Client: The target is an acylphosphatase from an unclassified Bdellovibrionales bacterium.

Target sequence: MKTTQYLLVYGRVQGVGFRYFTRNSAIHLGVTGWVRNLHDGRVELVAHGLPEILIKFKELLRRGPASAKVSSIEVQVVVTEQSMKEFEIREDGEALCLKK

Starting minibinder: SNFNLPAGLYEALREYQYAARVVKENAKTMPVEDIYRFLKSKGLKDDVILAALEDHKHLFSPKALRELIAAVRRRNQQ

Consultant: Every structure and effect on binding here comes from computation, not experiment.

Client: What does A51Q, in the binder's third helix, do?

Consultant: It is predicted to weaken binding greatly. A51 rests against the target's Y20, whereas the glutamine mutant cannot be placed reliably on the target. A longer, polar side chain may be hard to accommodate in this setting, but that is only an inference.

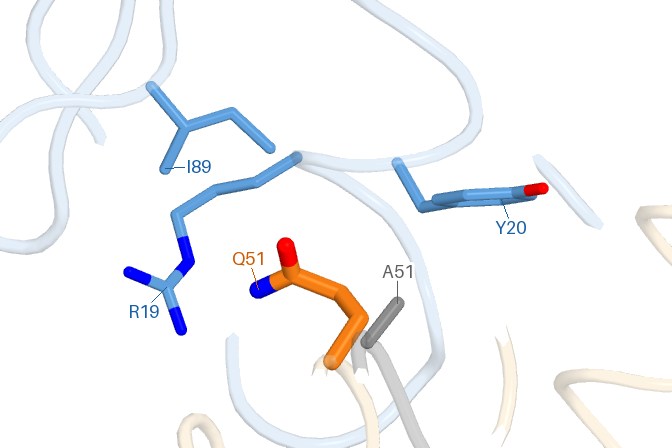
A51Q beside target R19, Y20 and I89, with the old side chain gray, the new one orange and target residues blue. Only one of the repeated predictions is pictured each time, with dashes for its possible hydrogen bonds; the text follows the consensus of the predictions, so the two can differ.

Client: What about A51I with K57P?

Consultant: Predicted binding is essentially unchanged, so the starting design remains the current lead. Isoleucine trades the contact with target Y20 for one with I89, and proline gives up K57's salt bridge to target D92. Either both changes matter little or they offset each other.

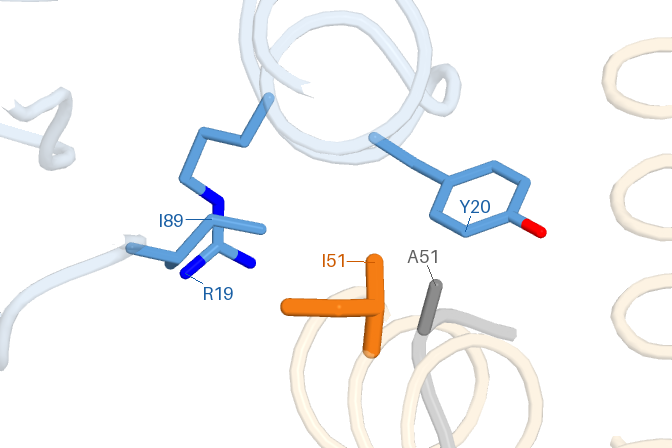
A51I with target R19, Y20 and I89.

Client: And F3V in the binder's opening loop, with Y16L in its first helix?

Consultant: This mutant is expected to be a weaker binder. Y16 lies against target V16, G17 and Y20 and hydrogen-bonds to the G17 backbone. Leucine has no hydroxyl and keeps only Y20. Valine at position 3 retains target L60 but exchanges R63 for K56, and other contacts shift too. The lost hydrogen bond is a plausible cause, though the substitutions cannot be separated.

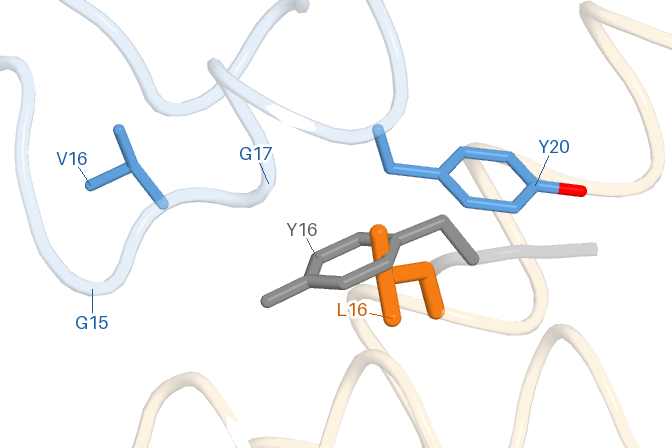
Y16L with target G15, V16, G17 and Y20.

Client: How does Y10E, in the first helix, fare?

Consultant: It is predicted to bind more weakly. Y10 only grazes target R63, and glutamate makes no lasting contact, despite a charge that might suit arginine. So small a contact change does not readily explain the result.

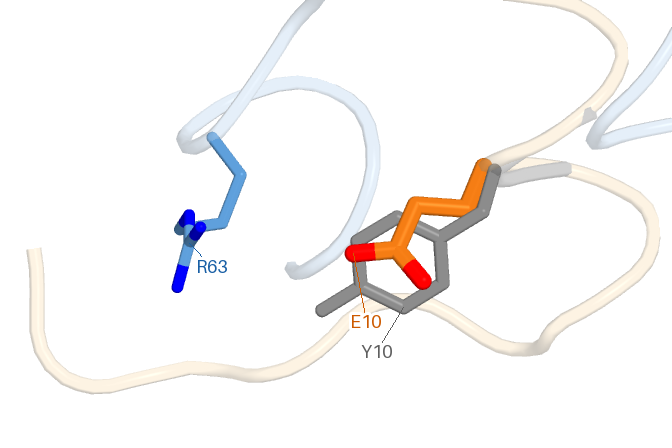
Y10E near target R63.

Client: Suppose we combine F3W and A12R?

Consultant: Expect a much weaker binder, with no dependable model of the complex. In the current lead, F3 lies against target L60 and R63, while A12 fits against Y20 and N24. Both replacements are larger and arginine adds charge, so crowding is possible at either site.

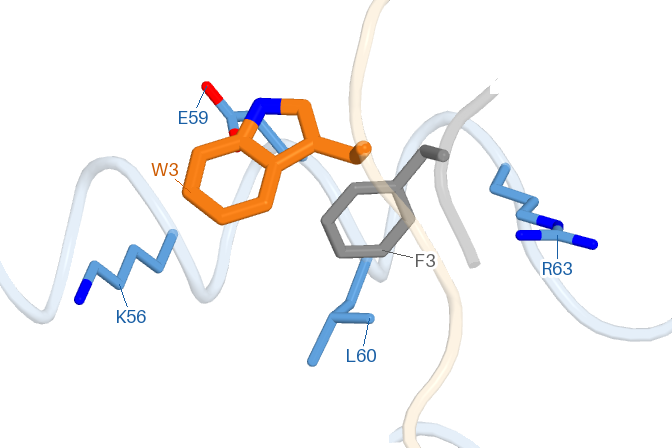
F3W laid onto the earlier design's pose, with target K56, E59, L60 and R63.

Client: What happens with L5R in the opening loop?

Consultant: Binding is predicted to weaken sharply. L5 leans on target R63, and the mutant has no well-defined binding mode. Replacing a hydrophobic side chain with a positive one beside a target arginine could cause repulsion.

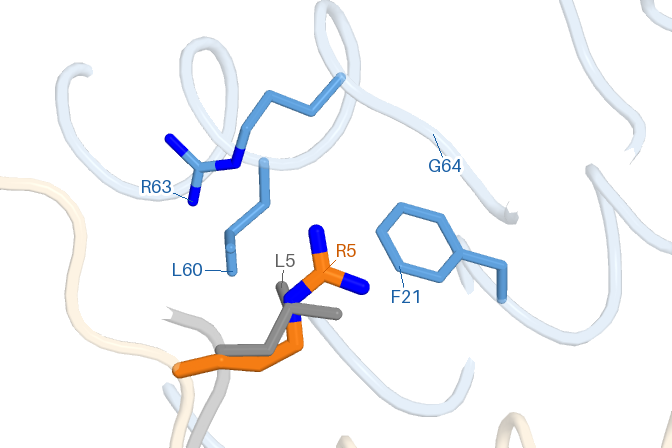
L5R with target F21, L60, R63 and G64.

Client: And F3W paired with D47P in the third helix?

Consultant: That pair is predicted to weaken binding. Tryptophan keeps target L60 but loses R63, and proline only skims target Y20, which D47 lies against. Both sites lose some contact, and proline may also disturb the helix, so neither can be singled out.

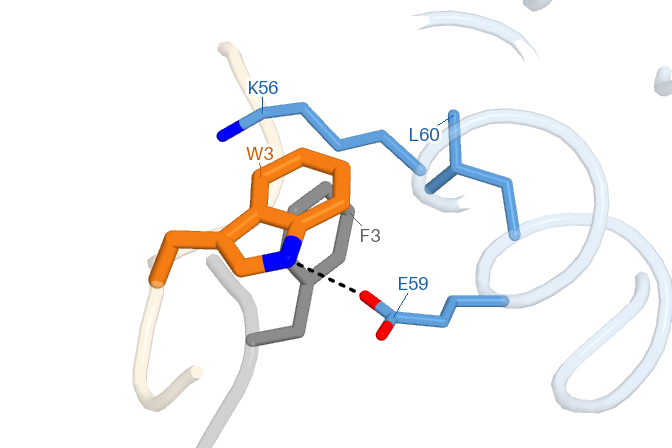
F3W with target K56, E59 and L60, the old binder laid onto the new pose.

Client: What do P6T and Y10R do together?

Consultant: The mutant is predicted to bind far more weakly, and its position on the target is uncertain. P6 normally meets target H28, and threonine may loosen a loop that proline holds rigid. Arginine at position 10 would also bring positive charge near target R63.

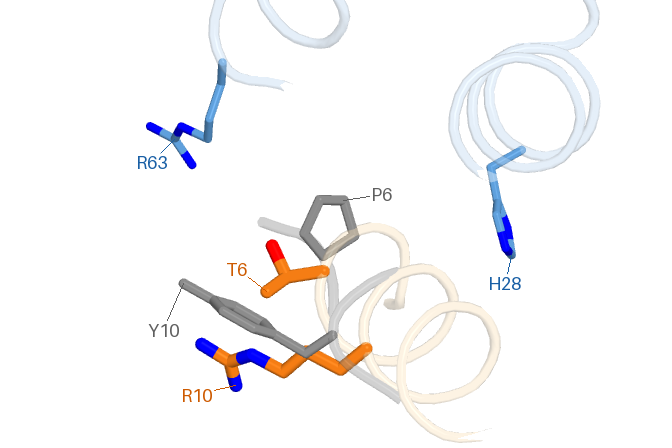
P6T and Y10R with target H28 and R63.

Client: How about L9V, in the first helix?

Consultant: It is expected to be a weaker binder. L9 reaches target N24 and L60, while the shorter valine meets F21 and H28 instead. The binder's L13 also loses target F21. This suggests that shortening one side chain rearranges the neighboring fit, unfavorably in this design.

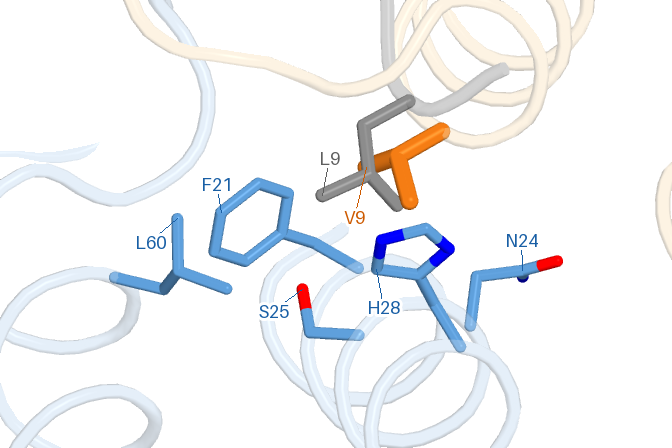
L9V with target F21, N24, S25, H28 and L60.

Client: Does D47E make a difference?

Consultant: Yes, it is predicted to weaken binding severely. D47 sits against target Y20, and the glutamate mutant yields no trustworthy arrangement. The charge is the same, so length or local backbone preferences may matter more than charge here.

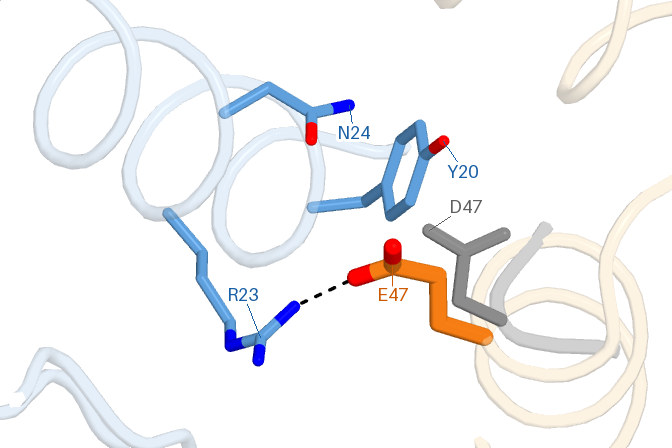
D47E with target Y20, R23 and N24.

Client: What about G8P, early in the first helix?

Consultant: This mutant is predicted to bind much more tightly, and it becomes the current lead. Neither residue makes a sustained contact with the target, so direct contacts do not explain it. Proline often suits the first turn of a helix, and replacing flexible glycine may help hold nearby residues in their binding positions.

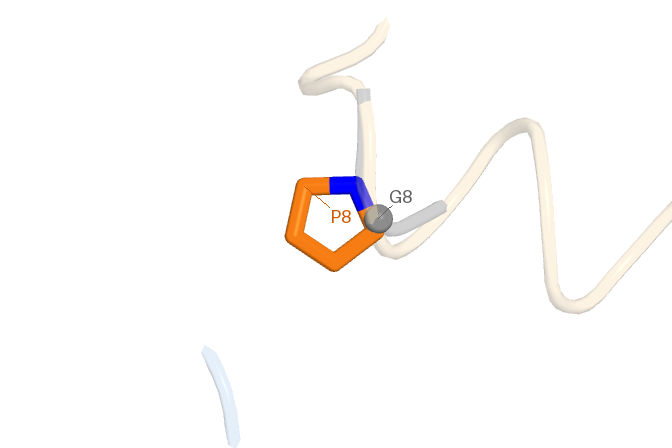
G8P, with no target residue close enough to be drawn.

Client: With P8 in place, what does V48I in the third helix do?

Consultant: It is expected to be a far weaker binder than the current lead. V48 nestles against target Y20, and with isoleucine the complex cannot be modelled convincingly. Both are branched and hydrophobic, which suggests there is little room for even one more carbon.

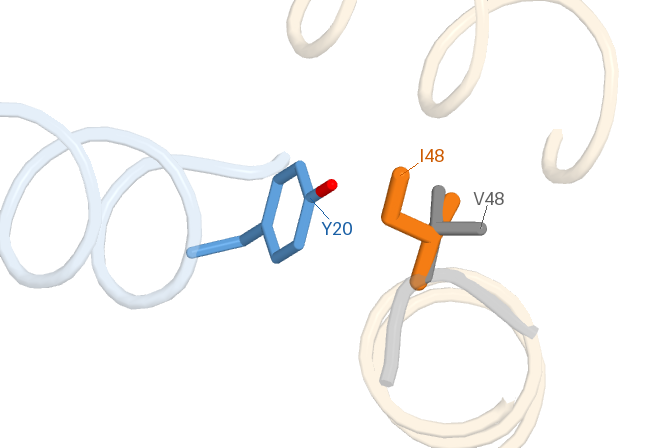
V48I laid onto the earlier design's pose, with target Y20.

Client: And L9I with L13F, both in the first helix?

Consultant: Together they are predicted to weaken binding substantially. L9 in the current lead touches target N24, S25 and L60; isoleucine drops N24 and adds F21 and H28. Phenylalanine at position 13 keeps target P65 but trades F21 for A66. The binder's F3 gains a backbone hydrogen bond to target R63, which L5 now touches too. New contacts need not mean a better fit, and the rigid ring may sit poorly beside F21.

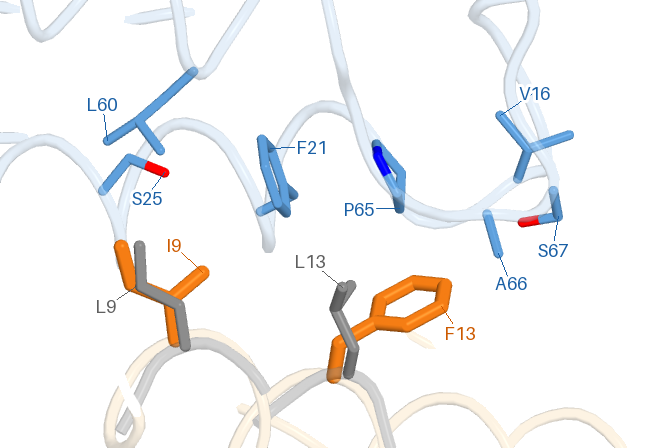
L9I and L13F with target V16, F21, S25, L60, P65, A66 and S67.

Client: What about L9F with D55N in the third helix?

Consultant: Predicted binding is much weaker, with no reliable placement. D55 touches target G15, hydrogen-bonds to the G17 backbone and forms a salt bridge with R19, which neutral asparagine cannot preserve. Phenylalanine might also crowd the space L9 fills beside target N24, S25 and L60. Either could be responsible.

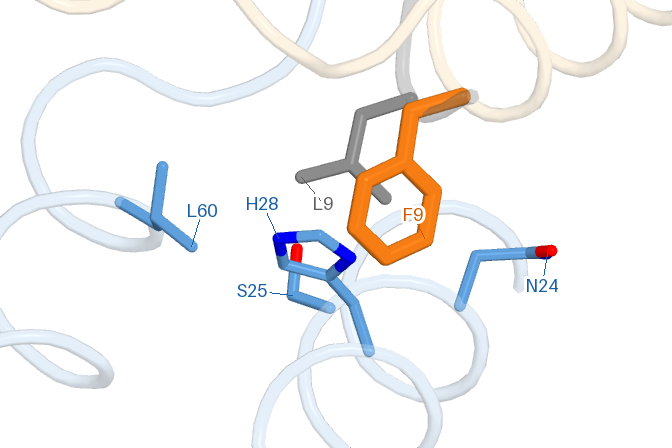
L9F laid onto the earlier design's pose, with target N24, S25, H28 and L60.

Client: How do N4D in the opening loop and L13M fare?

Consultant: The mutant is expected to be a stronger binder and takes over as the current lead. Methionine keeps leucine's contacts with target F21 and P65 and extends to G17 and Y20, perhaps because its flexible chain follows the surface. Position 4 only brushes target R63 before and after, though aspartate could add some charge attraction. The credit belongs to the pair.

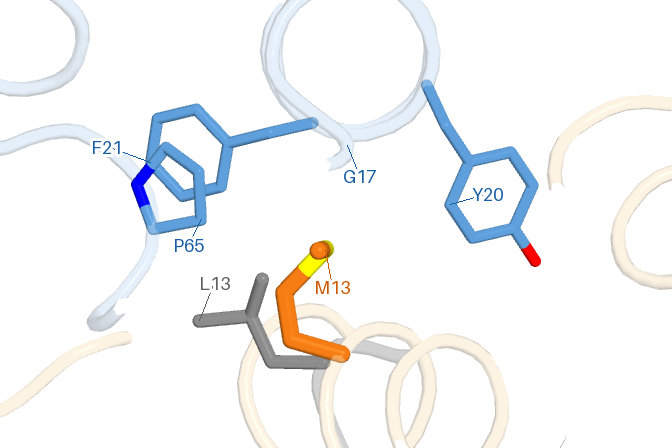
L13M with target G17, Y20, F21 and P65.

Client: Keeping P8, D4 and M13, what about L5W with Y16N?

Consultant: It is predicted to bind far more weakly, and no clear binding mode emerges. L5 now rests on target F21, where tryptophan may be too bulky. Asparagine is probably too short to reproduce Y16's hydrogen bond to the target G17 backbone or its coverage of V16 and Y20.

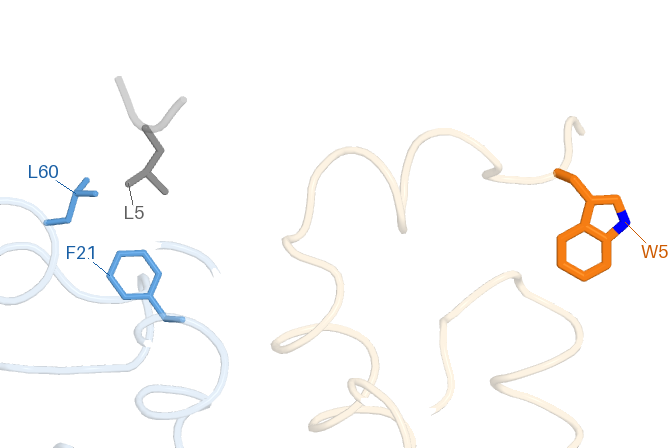
L5W laid onto the earlier design's pose, with target F21 and L60.

Client: And P6A with E54L in the third helix?

Consultant: These are predicted to weaken binding. Alanine loses P6's contact with target H28 and merely grazes R63, while position 54 stays at the fringe of target R19. The binder's Y10 gains target F21, R63 and a hydrogen bond to the G64 backbone, but L5 loses F21 and A12 loses Y20. A looser loop could explain the shift, although E54L also removes a negative charge near R19.

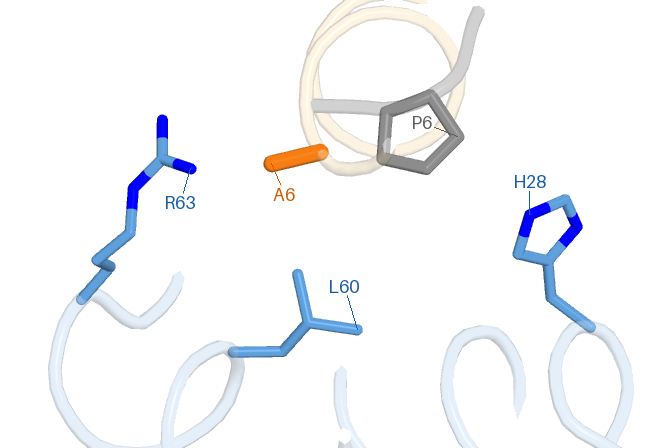
P6A with target H28, L60 and R63.

Client: What happens when L9V and A51Q go into the current lead together?

Consultant: The mutant is predicted to bind more tightly and becomes the current lead. Glutamine keeps target Y20 and adds I89. Valine retains only F21, giving up target N24, S25, H28 and L60, but the binder's P6 picks up L60 and A12 picks up N24. M13 loses target P65. Each substitution alone is predicted to weaken the starting design, so their effect evidently depends on each other, on the intervening substitutions, or both.

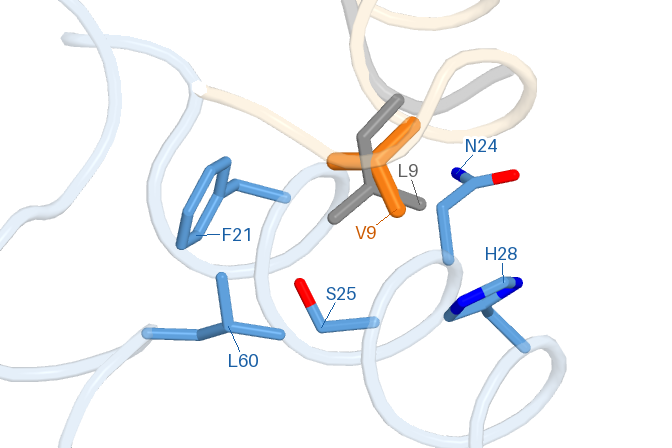
L9V with target F21, N24, S25, H28 and L60.

Client: Which design comes out best overall?

Consultant: That one, carrying N4D, G8P, L9V, L13M and A51Q. It is expected to be a much stronger binder than the starting design, and its interface is modelled with confidence.

Final sequence: SNFDLPAPVYEAMREYQYAARVVKENAKTMPVEDIYRFLKSKGLKDDVILQALEDHKHLFSPKALRELIAAVRRRNQQ

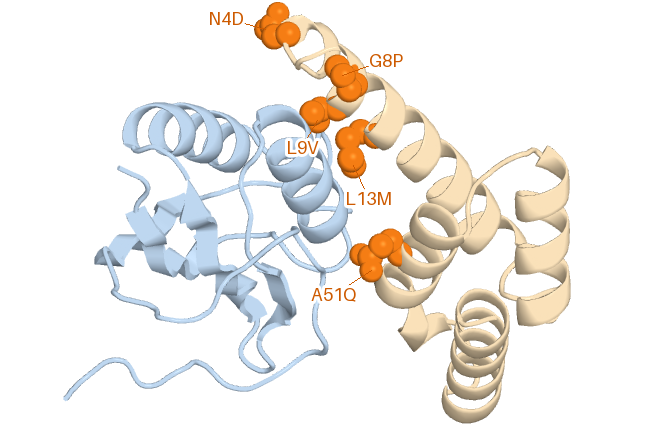
The final complex, with the target pale blue, the binder pale orange and side chains that differ from the start as orange spheres.

Client: So what does this target want from a binder?

Consultant: The predictions favor a close fit around the target's helical aromatics, Y20 and F21. The binder surrounds Y20 with M13, Y16, D47, V48 and Q51, and covers F21 with hydrophobic L5, V9 and flexible M13. Small A12 fits against target N24. Prolines at binder positions 6 and 8 both meet target H28 in the final model and may steady the entry to the first helix.

They also favor keeping polar partners for the target's G15 to G17 loop: a tyrosine at binder position 16 and an aspartate at 55, both hydrogen-bonding to the G17 backbone, with D55 also pairing with target R19. The evidence for both comes from double mutants. The salt bridge from binder K57 to target D92 persists but may be dispensable.

The predictions disfavor lengthening D47 or V48, arginine at position 5 and glutamate at 10. Less certainly, they disfavor larger aromatics at 3, 5, 9 and 13, arginine at 10 or 12, and replacing P6. V9 and Q51 are favored only as a pair, alongside D4, P8 and M13.